User: The target is a bacterial PAS domain-containing protein: MDKQEIIKAFHMMWDKFPEPIMLITKDRQIHAVNKKAASLGLNDQMKCSSIGSPEQHKGCLCNQAADTREAVYKAYEGQFGRAYGFWIPVEGAEEYIIHFGVGSTFEYPM

The starting binder is a nanobody, numbered sequentially along its chain: QVQLVESGGGLVQPGRSLRLSCAASGYTIGKLNLAWYRQAPGKQRELVASISSGGRTNYADSVKGRFTISRDNGKNTVYLQMNSLKPEDTAVYYCNVGTFLYWGQGTQVTVSS

Advisor: All structures and changes in binding described here are predictions, not measurements.

User: The binder's N58, in CDR2, hydrogen-bonds to the target's Q79 backbone and rests against F80. Is the N58K variant worth pursuing for binding?

Advisor: Yes, it is predicted to bind far better and becomes the running best. K58 keeps the F80 contact but loses the hydrogen bond. Elsewhere, the binder's N33 gains hydrogen bonds to the target's S104 and T105 backbone, and V2 meets the target's G41, while some contacts with the target's Q79 and L40 disappear. The gain may come from this reseating more than from lysine itself.

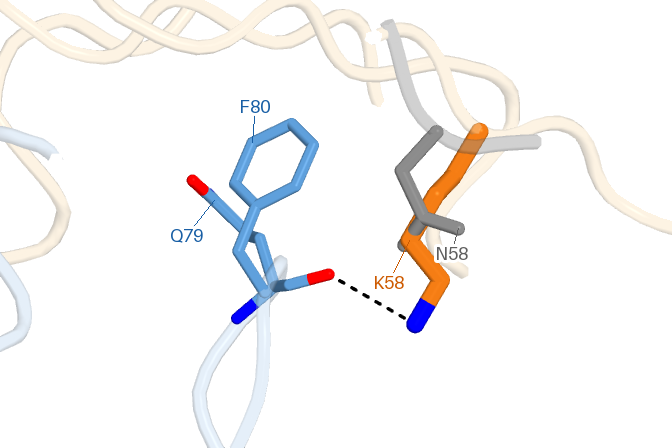
N58K beside target Q79 and F80, with the old side chain gray, the new one orange and target residues blue. Only one of the repeated predictions is pictured each time, with dashes for its possible hydrogen bonds; a bond that most other predictions lack is treated as absent in the text.

User: With K58 in place, the binder's T99, in CDR3, touches the target's S104 and hydrogen-bonds to its backbone, while its own backbone bonds to the target's Q56. How would you characterise the impact of T99E on the bound state?

Advisor: The modelled bound state is stabilised, so N58K with T99E becomes the running best. E99 trades the S104 hydrogen bond for one to the target's Q79 backbone, keeps the other contacts and adds packing against G78 and Q79. Its longer reach probably helps.

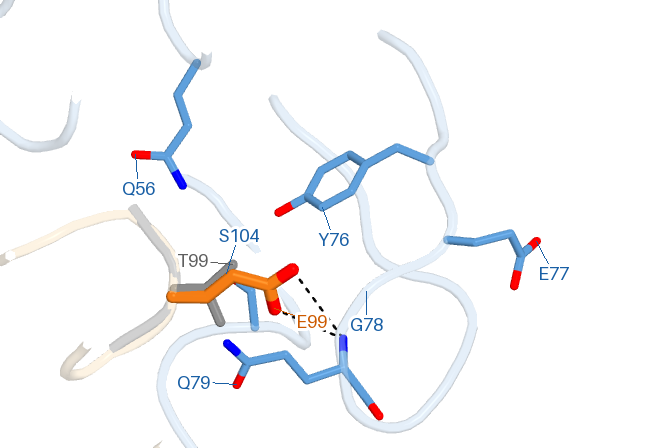
T99E with target Q56, G78, Q79 and S104.

User: The binder's L101, in CDR3, makes a backbone-to-backbone hydrogen bond with the target's G52. Might the L101V variant be expected to bind more poorly?

Advisor: Yes, far poorer binding is expected, and it is dropped. No reliable pose emerges, so its contacts are unknown. Valine branches close to the backbone and may disturb the loop shape that this bond needs.

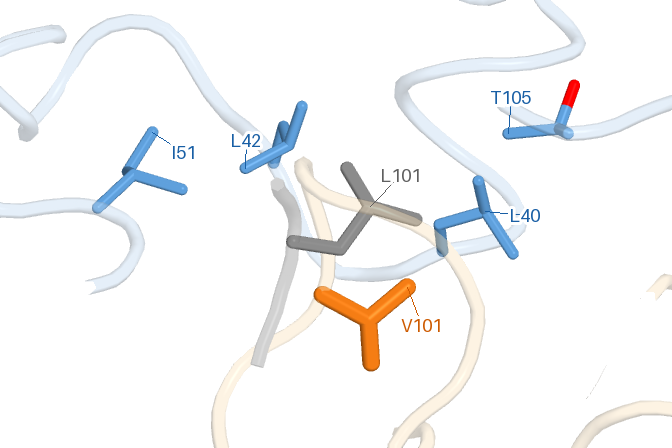
L101V with target L40, L42, I51 and T105.

User: The binder's K31, in CDR1, only grazes the target's T105 and F106. Does K31T reduce affinity?

Advisor: No, predicted affinity stays about the same, and the running best stands. T31 brushes the same residues plus the target's K36, suggesting that neither side chain contributes much at this edge.

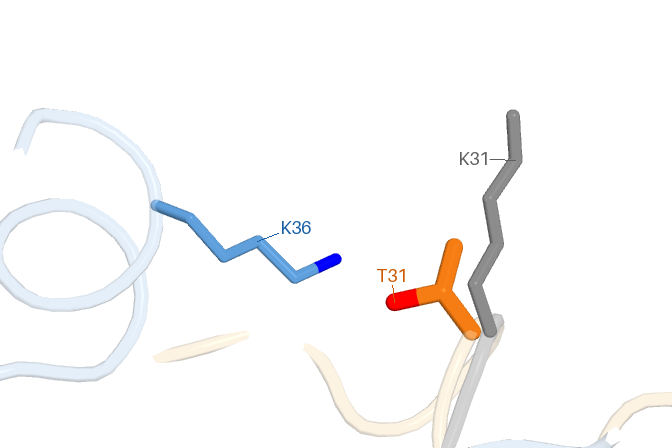
K31T near target K36.

User: The binder's R56, in CDR2, lies against the target's F80 and forms a salt bridge with E107. Say we engineered in R56V. Gain, loss, or no real change?

Advisor: A large predicted loss, so R56 stays. V56 hardly reaches either partner. Short and uncharged, it probably cannot replace either the packing or the ion pair.

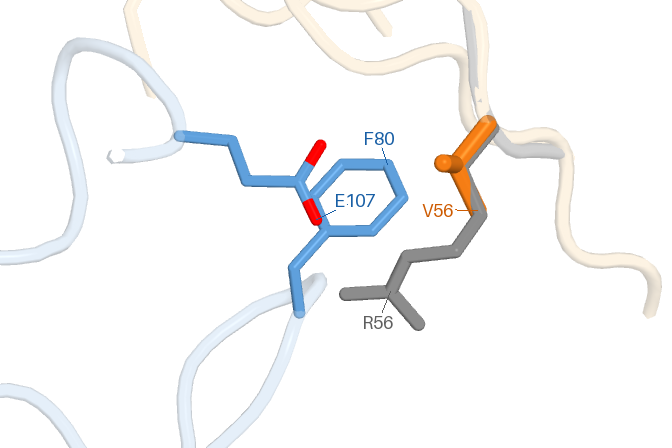
R56V with target F80 and E107.

User: The binder's F100, in CDR3, sits against the target's Q56, Y76 and S104 and bonds backbone to backbone with G52. Is F100Y worth pursuing for binding?

Advisor: No, it is predicted to bind worse and is set aside. Y100 loses only the S104 contact, while the binder's L32 and L101 newly touch the target's T105. The added hydroxyl finds no hydrogen-bond partner on the target and may displace the ring.

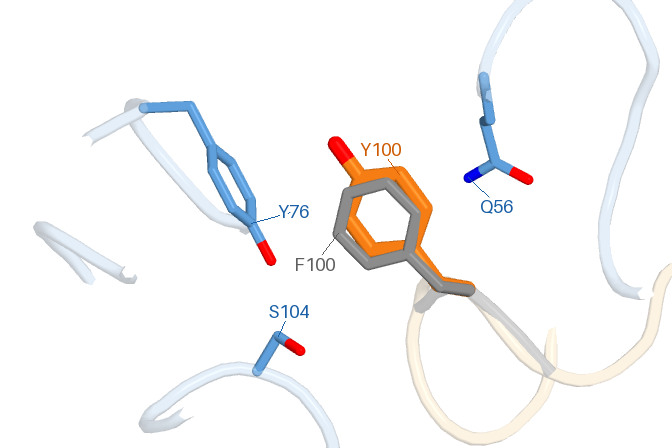
F100Y with target Q56, Y76 and S104.

User: The binder's N33, in CDR1, contacts the target's F80, T105 and F106 and hydrogen-bonds to the backbone of S104, T105 and E107. What does N33H do to the bound state?

Advisor: It is strongly destabilised in the prediction, and N33 stays. The variant has no dependable pose. Asparagine's compact amide can both donate and accept hydrogen bonds, and a bulkier ring probably cannot match that geometry in such close quarters.

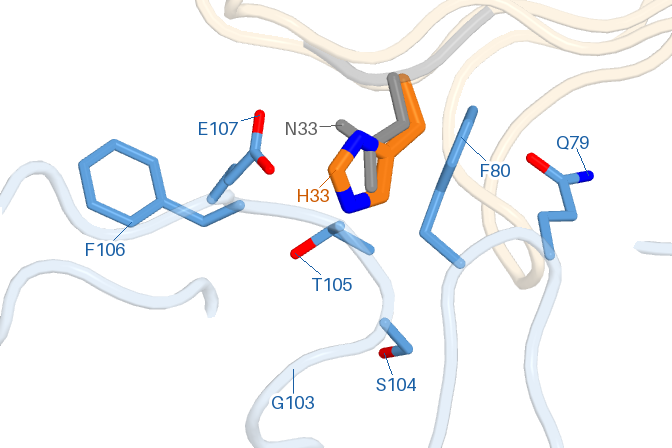
N33H with target F80 and S104 through E107.

User: Back to the binder's L101 and its backbone bond with the target's G52. Might L101F be expected to bind more poorly?

Advisor: Yes, poorer binding is expected, so leucine remains. F101 keeps that bond and adds contacts with the target's P20, L40, L42, I51 and T105, but the binder's F100 loses its own bond to G52. As with valine, a different side-chain shape may unsettle the loop, here outweighing the extra packing.

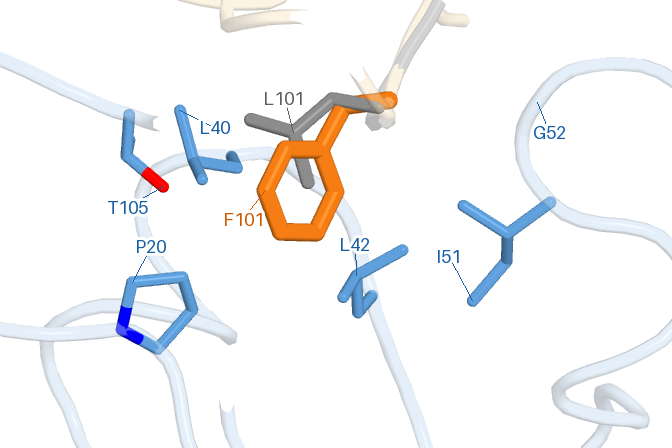
L101F with target P20, L40, L42, I51, G52 and T105.

User: The binder's L32, in CDR1, leans on the target's L40. Does L32R reduce affinity?

Advisor: Yes, it sharply reduces predicted affinity and is not kept. No trustworthy pose is found. A long, charged side chain is probably a poor substitute in a contact between two leucines.

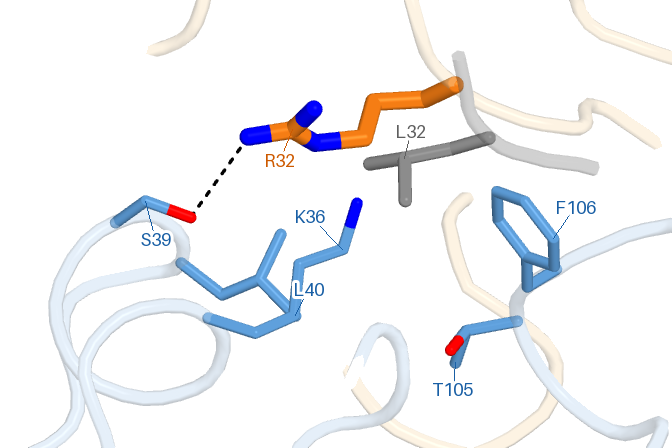
L32R with target K36, L40, T105 and F106.

User: The binder's S52, in CDR2, touches the target's F80 and E107 and hydrogen-bonds to the latter. Say we introduced S52H. Gain, loss, or no real change?

Advisor: A large computed loss, leaving the running best unchanged. The binder's placement becomes uncertain, so new contacts cannot be assigned. Histidine may simply be too big for the space where serine offers its hydroxyl to the target's E107.

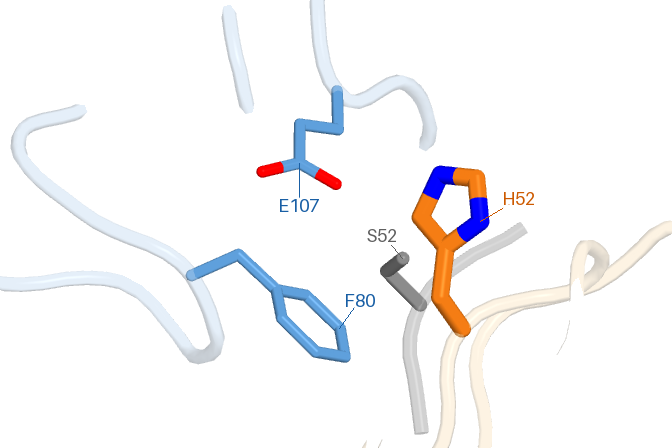
S52H with target F80 and E107.

User: The binder's G98, in CDR3, makes only glancing contact with the target's S104 and T105. Is G98D worth pursuing for binding?

Advisor: No, it is predicted to bind far worse, and glycine stays. No convincing complex is modelled. Aspartate may crowd the target or bury a charge, or the loop may need glycine's flexibility; the contacts cannot distinguish these.

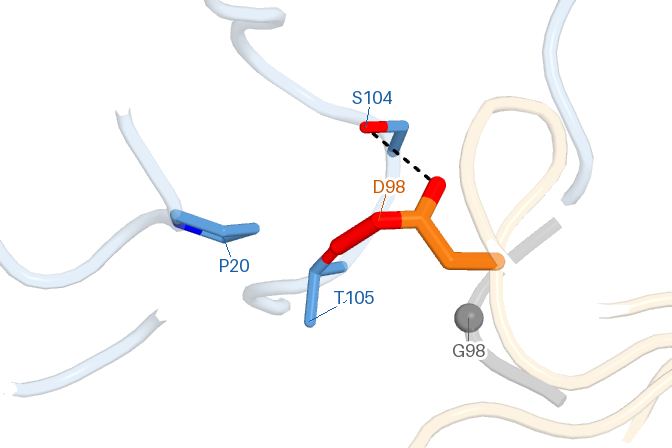
G98D with target P20, S104 and T105.

User: The binder's R56 still pairs with the target's E107 and rests on F80. How would you characterise the impact of R56S on the bound state?

Advisor: The modelled bound state is greatly destabilised, so it is discarded. Like valine, serine scarcely reaches either partner, suggesting that polarity without length or charge is insufficient. The binder's S53 also loses contact with the target's F106, and the binder's F100 loses its bond to the target's G52.

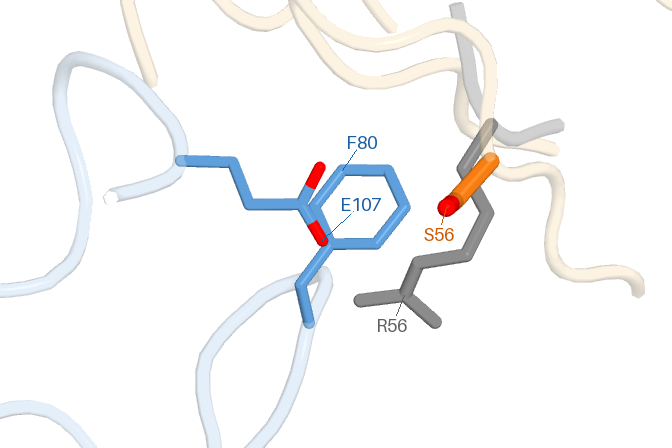
R56S with target F80 and E107.

User: Might R56K, at that same binder position facing the target's F80 and E107, be expected to bind more poorly?

Advisor: Yes, poorer binding is expected, though less severely than with valine or serine, and arginine stays. K56 still lies against the target's F80 but forms no salt bridge. Positive charge alone seems insufficient; arginine's longer reach and broad guanidinium group probably suit E107 better.

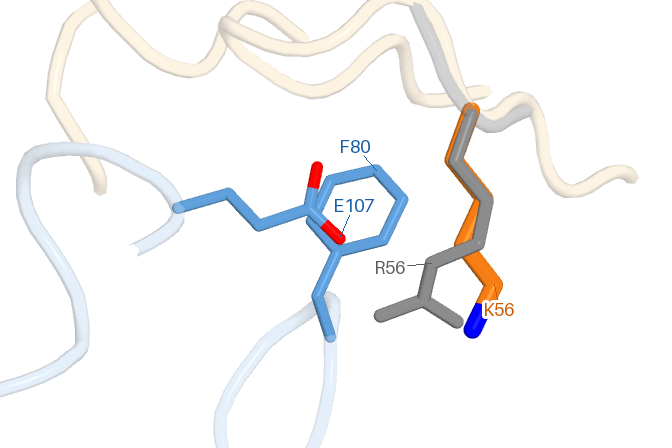
R56K with target F80 and E107.

User: The binder's S50, in CDR2, rests against the target's F80. Does S50K reduce affinity?

Advisor: Yes, predicted affinity falls steeply, so serine remains. K50 keeps the F80 contact, touches the target's Q79 and hydrogen-bonds to its backbone, but the binder's K58 loses contact with F80. The longer chain may crowd its neighbour, and two nearby lysines may repel each other.

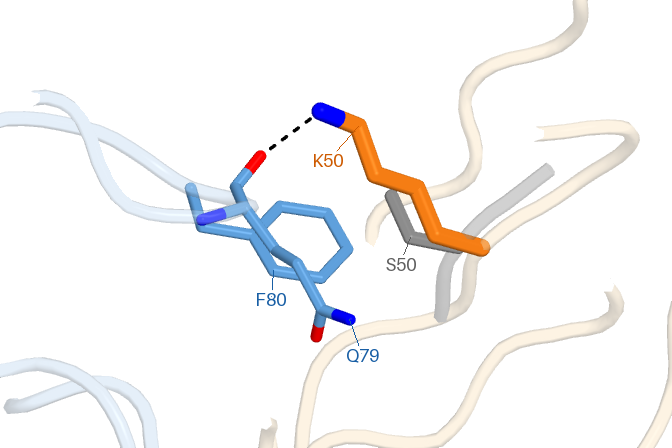
S50K with target Q79 and F80.

User: Say we replaced the binder's R56, the partner of the target's F80 and E107, through R56Y. Gain, loss, or no real change?

Advisor: A large predicted loss, and it is not adopted. Y56 contacts F80 but cannot form the salt bridge. The target's F106 gains contacts with the binder's K31 and L32 while losing the binder's S53. Every replacement tried here lacks the ion pair, which points to it as the common cause.

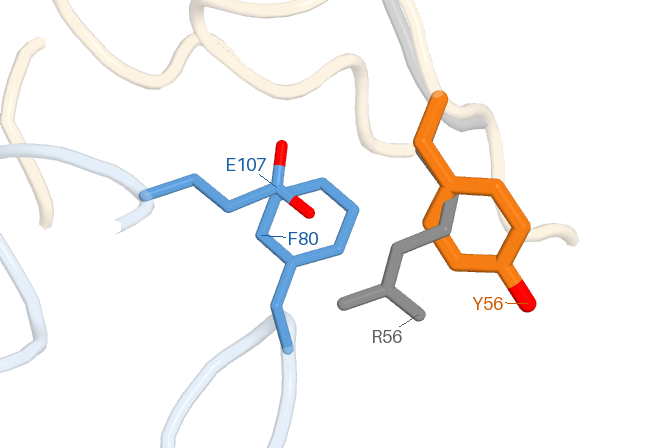
R56Y with target F80 and E107.

User: The binder's K31 just skims the target's T105 and F106. Is K31F worth pursuing for binding?

Advisor: No, it is predicted to bind worse, so K31 stays. F31 skims the same residues, and the contacts do not explain the drop. Since threonine is tolerated, an exposed hydrophobic ring is a likelier cause than the lost charge.

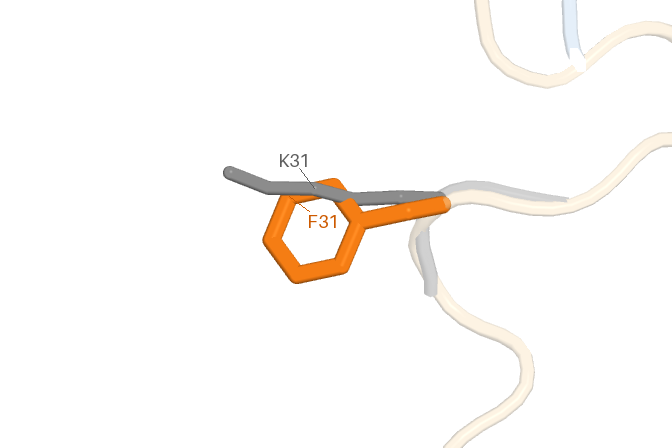
K31F, with no target residue close enough to be drawn.

User: The binder's L32 sits against the target's L40. How does L32N affect the bound state?

Advisor: The computed bound state is strongly destabilised, and leucine is retained. N32 only brushes the target's K36, L40 and T105. Despite some new contacts with the target's Q79 and T105, the binder's N33 loses its bond to the target's S104, and the binder's S53 loses hold of the target's F106 and E107. Together with L32R, this suggests that a nonpolar side chain here steadies the surrounding interface.

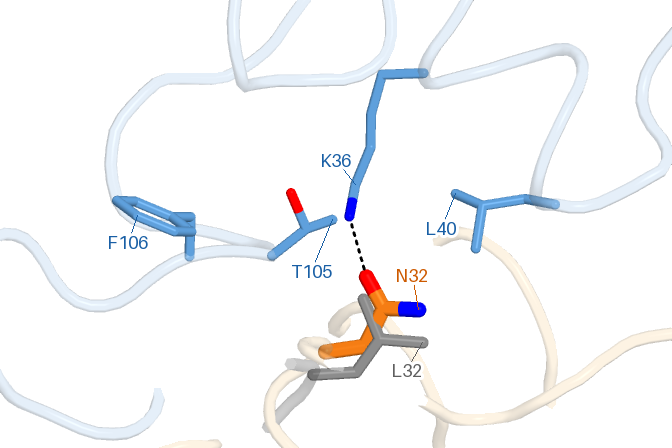
L32N with target K36, L40, T105 and F106.

User: Might S50N, where the binder's serine touches the target's F80, be expected to bind more poorly?

Advisor: Yes, poorer binding is expected, so the running best holds. N50 keeps the same contact, leaving no obvious explanation. With lysine faring worse still, the site may favor a small side chain.

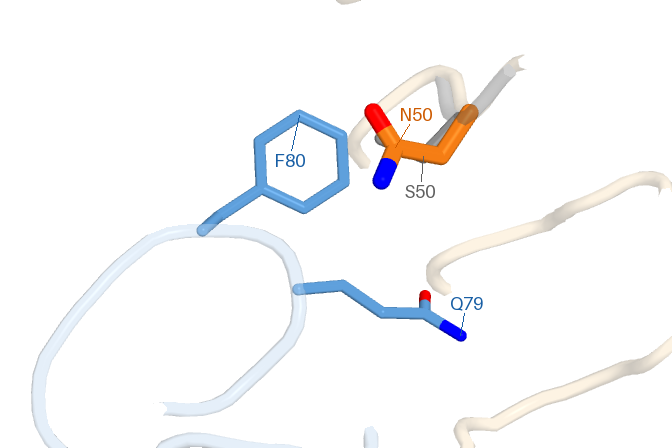
S50N with target Q79 and F80.

User: The binder's S53, in CDR2, touches the target's F106 and hydrogen-bonds to the E107 backbone. Does S53T reduce affinity?

Advisor: Yes, it greatly reduces predicted affinity and is not carried forward. T53 keeps both interactions, while the binder's L32 and G54 gain contacts with the target's T105 and E107, respectively. The contacts do not account for the loss, though the extra methyl might strain the loop.

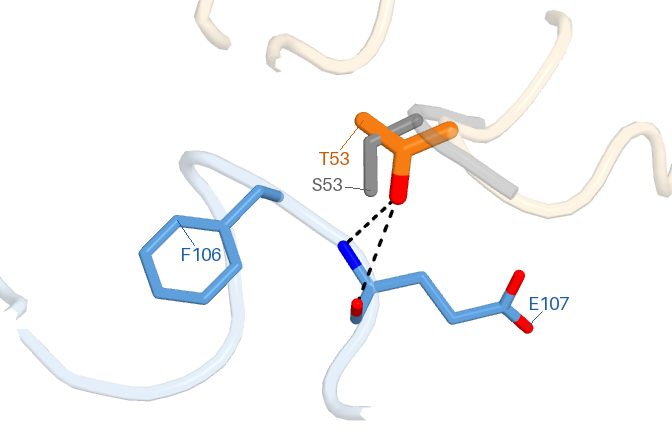
S53T with target F106 and E107.

User: Which design is best overall?

Advisor: The one carrying N58K and T99E, which has a confidently modelled interface and is predicted to bind far better than the start: QVQLVESGGGLVQPGRSLRLSCAASGYTIGKLNLAWYRQAPGKQRELVASISSGGRTKYADSVKGRFTISRDNGKNTVYLQMNSLKPEDTAVYYCNVGEFLYWGQGTQVTVSS

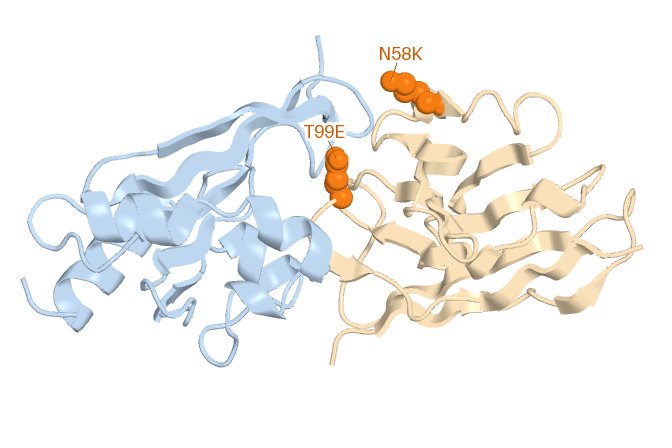
The whole final complex, with the target pale blue, the binder pale orange and the side chains at substitutions N58K and T99E as orange spheres.

User: What does this target want from a binder?

Advisor: Around the target's F80 and its S104 to E107 loop, the predictions favor a close polar fit: the binder's N33 bonding to the backbone, small serines at 50, 52 and 53, arginine at 56 for the E107 salt bridge, and lysine at 58 against F80. The target's L40 favors nonpolar leucine at binder position 32. In CDR3, they favor glycine at 98, glutamate at 99 reaching the target's Q79, and F100 and L101 with their backbones bonded to the target's G52.

They disfavor enlarging the small residues, replacing R56 even with lysine, putting polar groups at 32, reshaping 100 or 101, and placing phenylalanine at peripheral position 31. Extra contacts alone do not ensure better predicted binding, particularly when they cost a neighbour its own.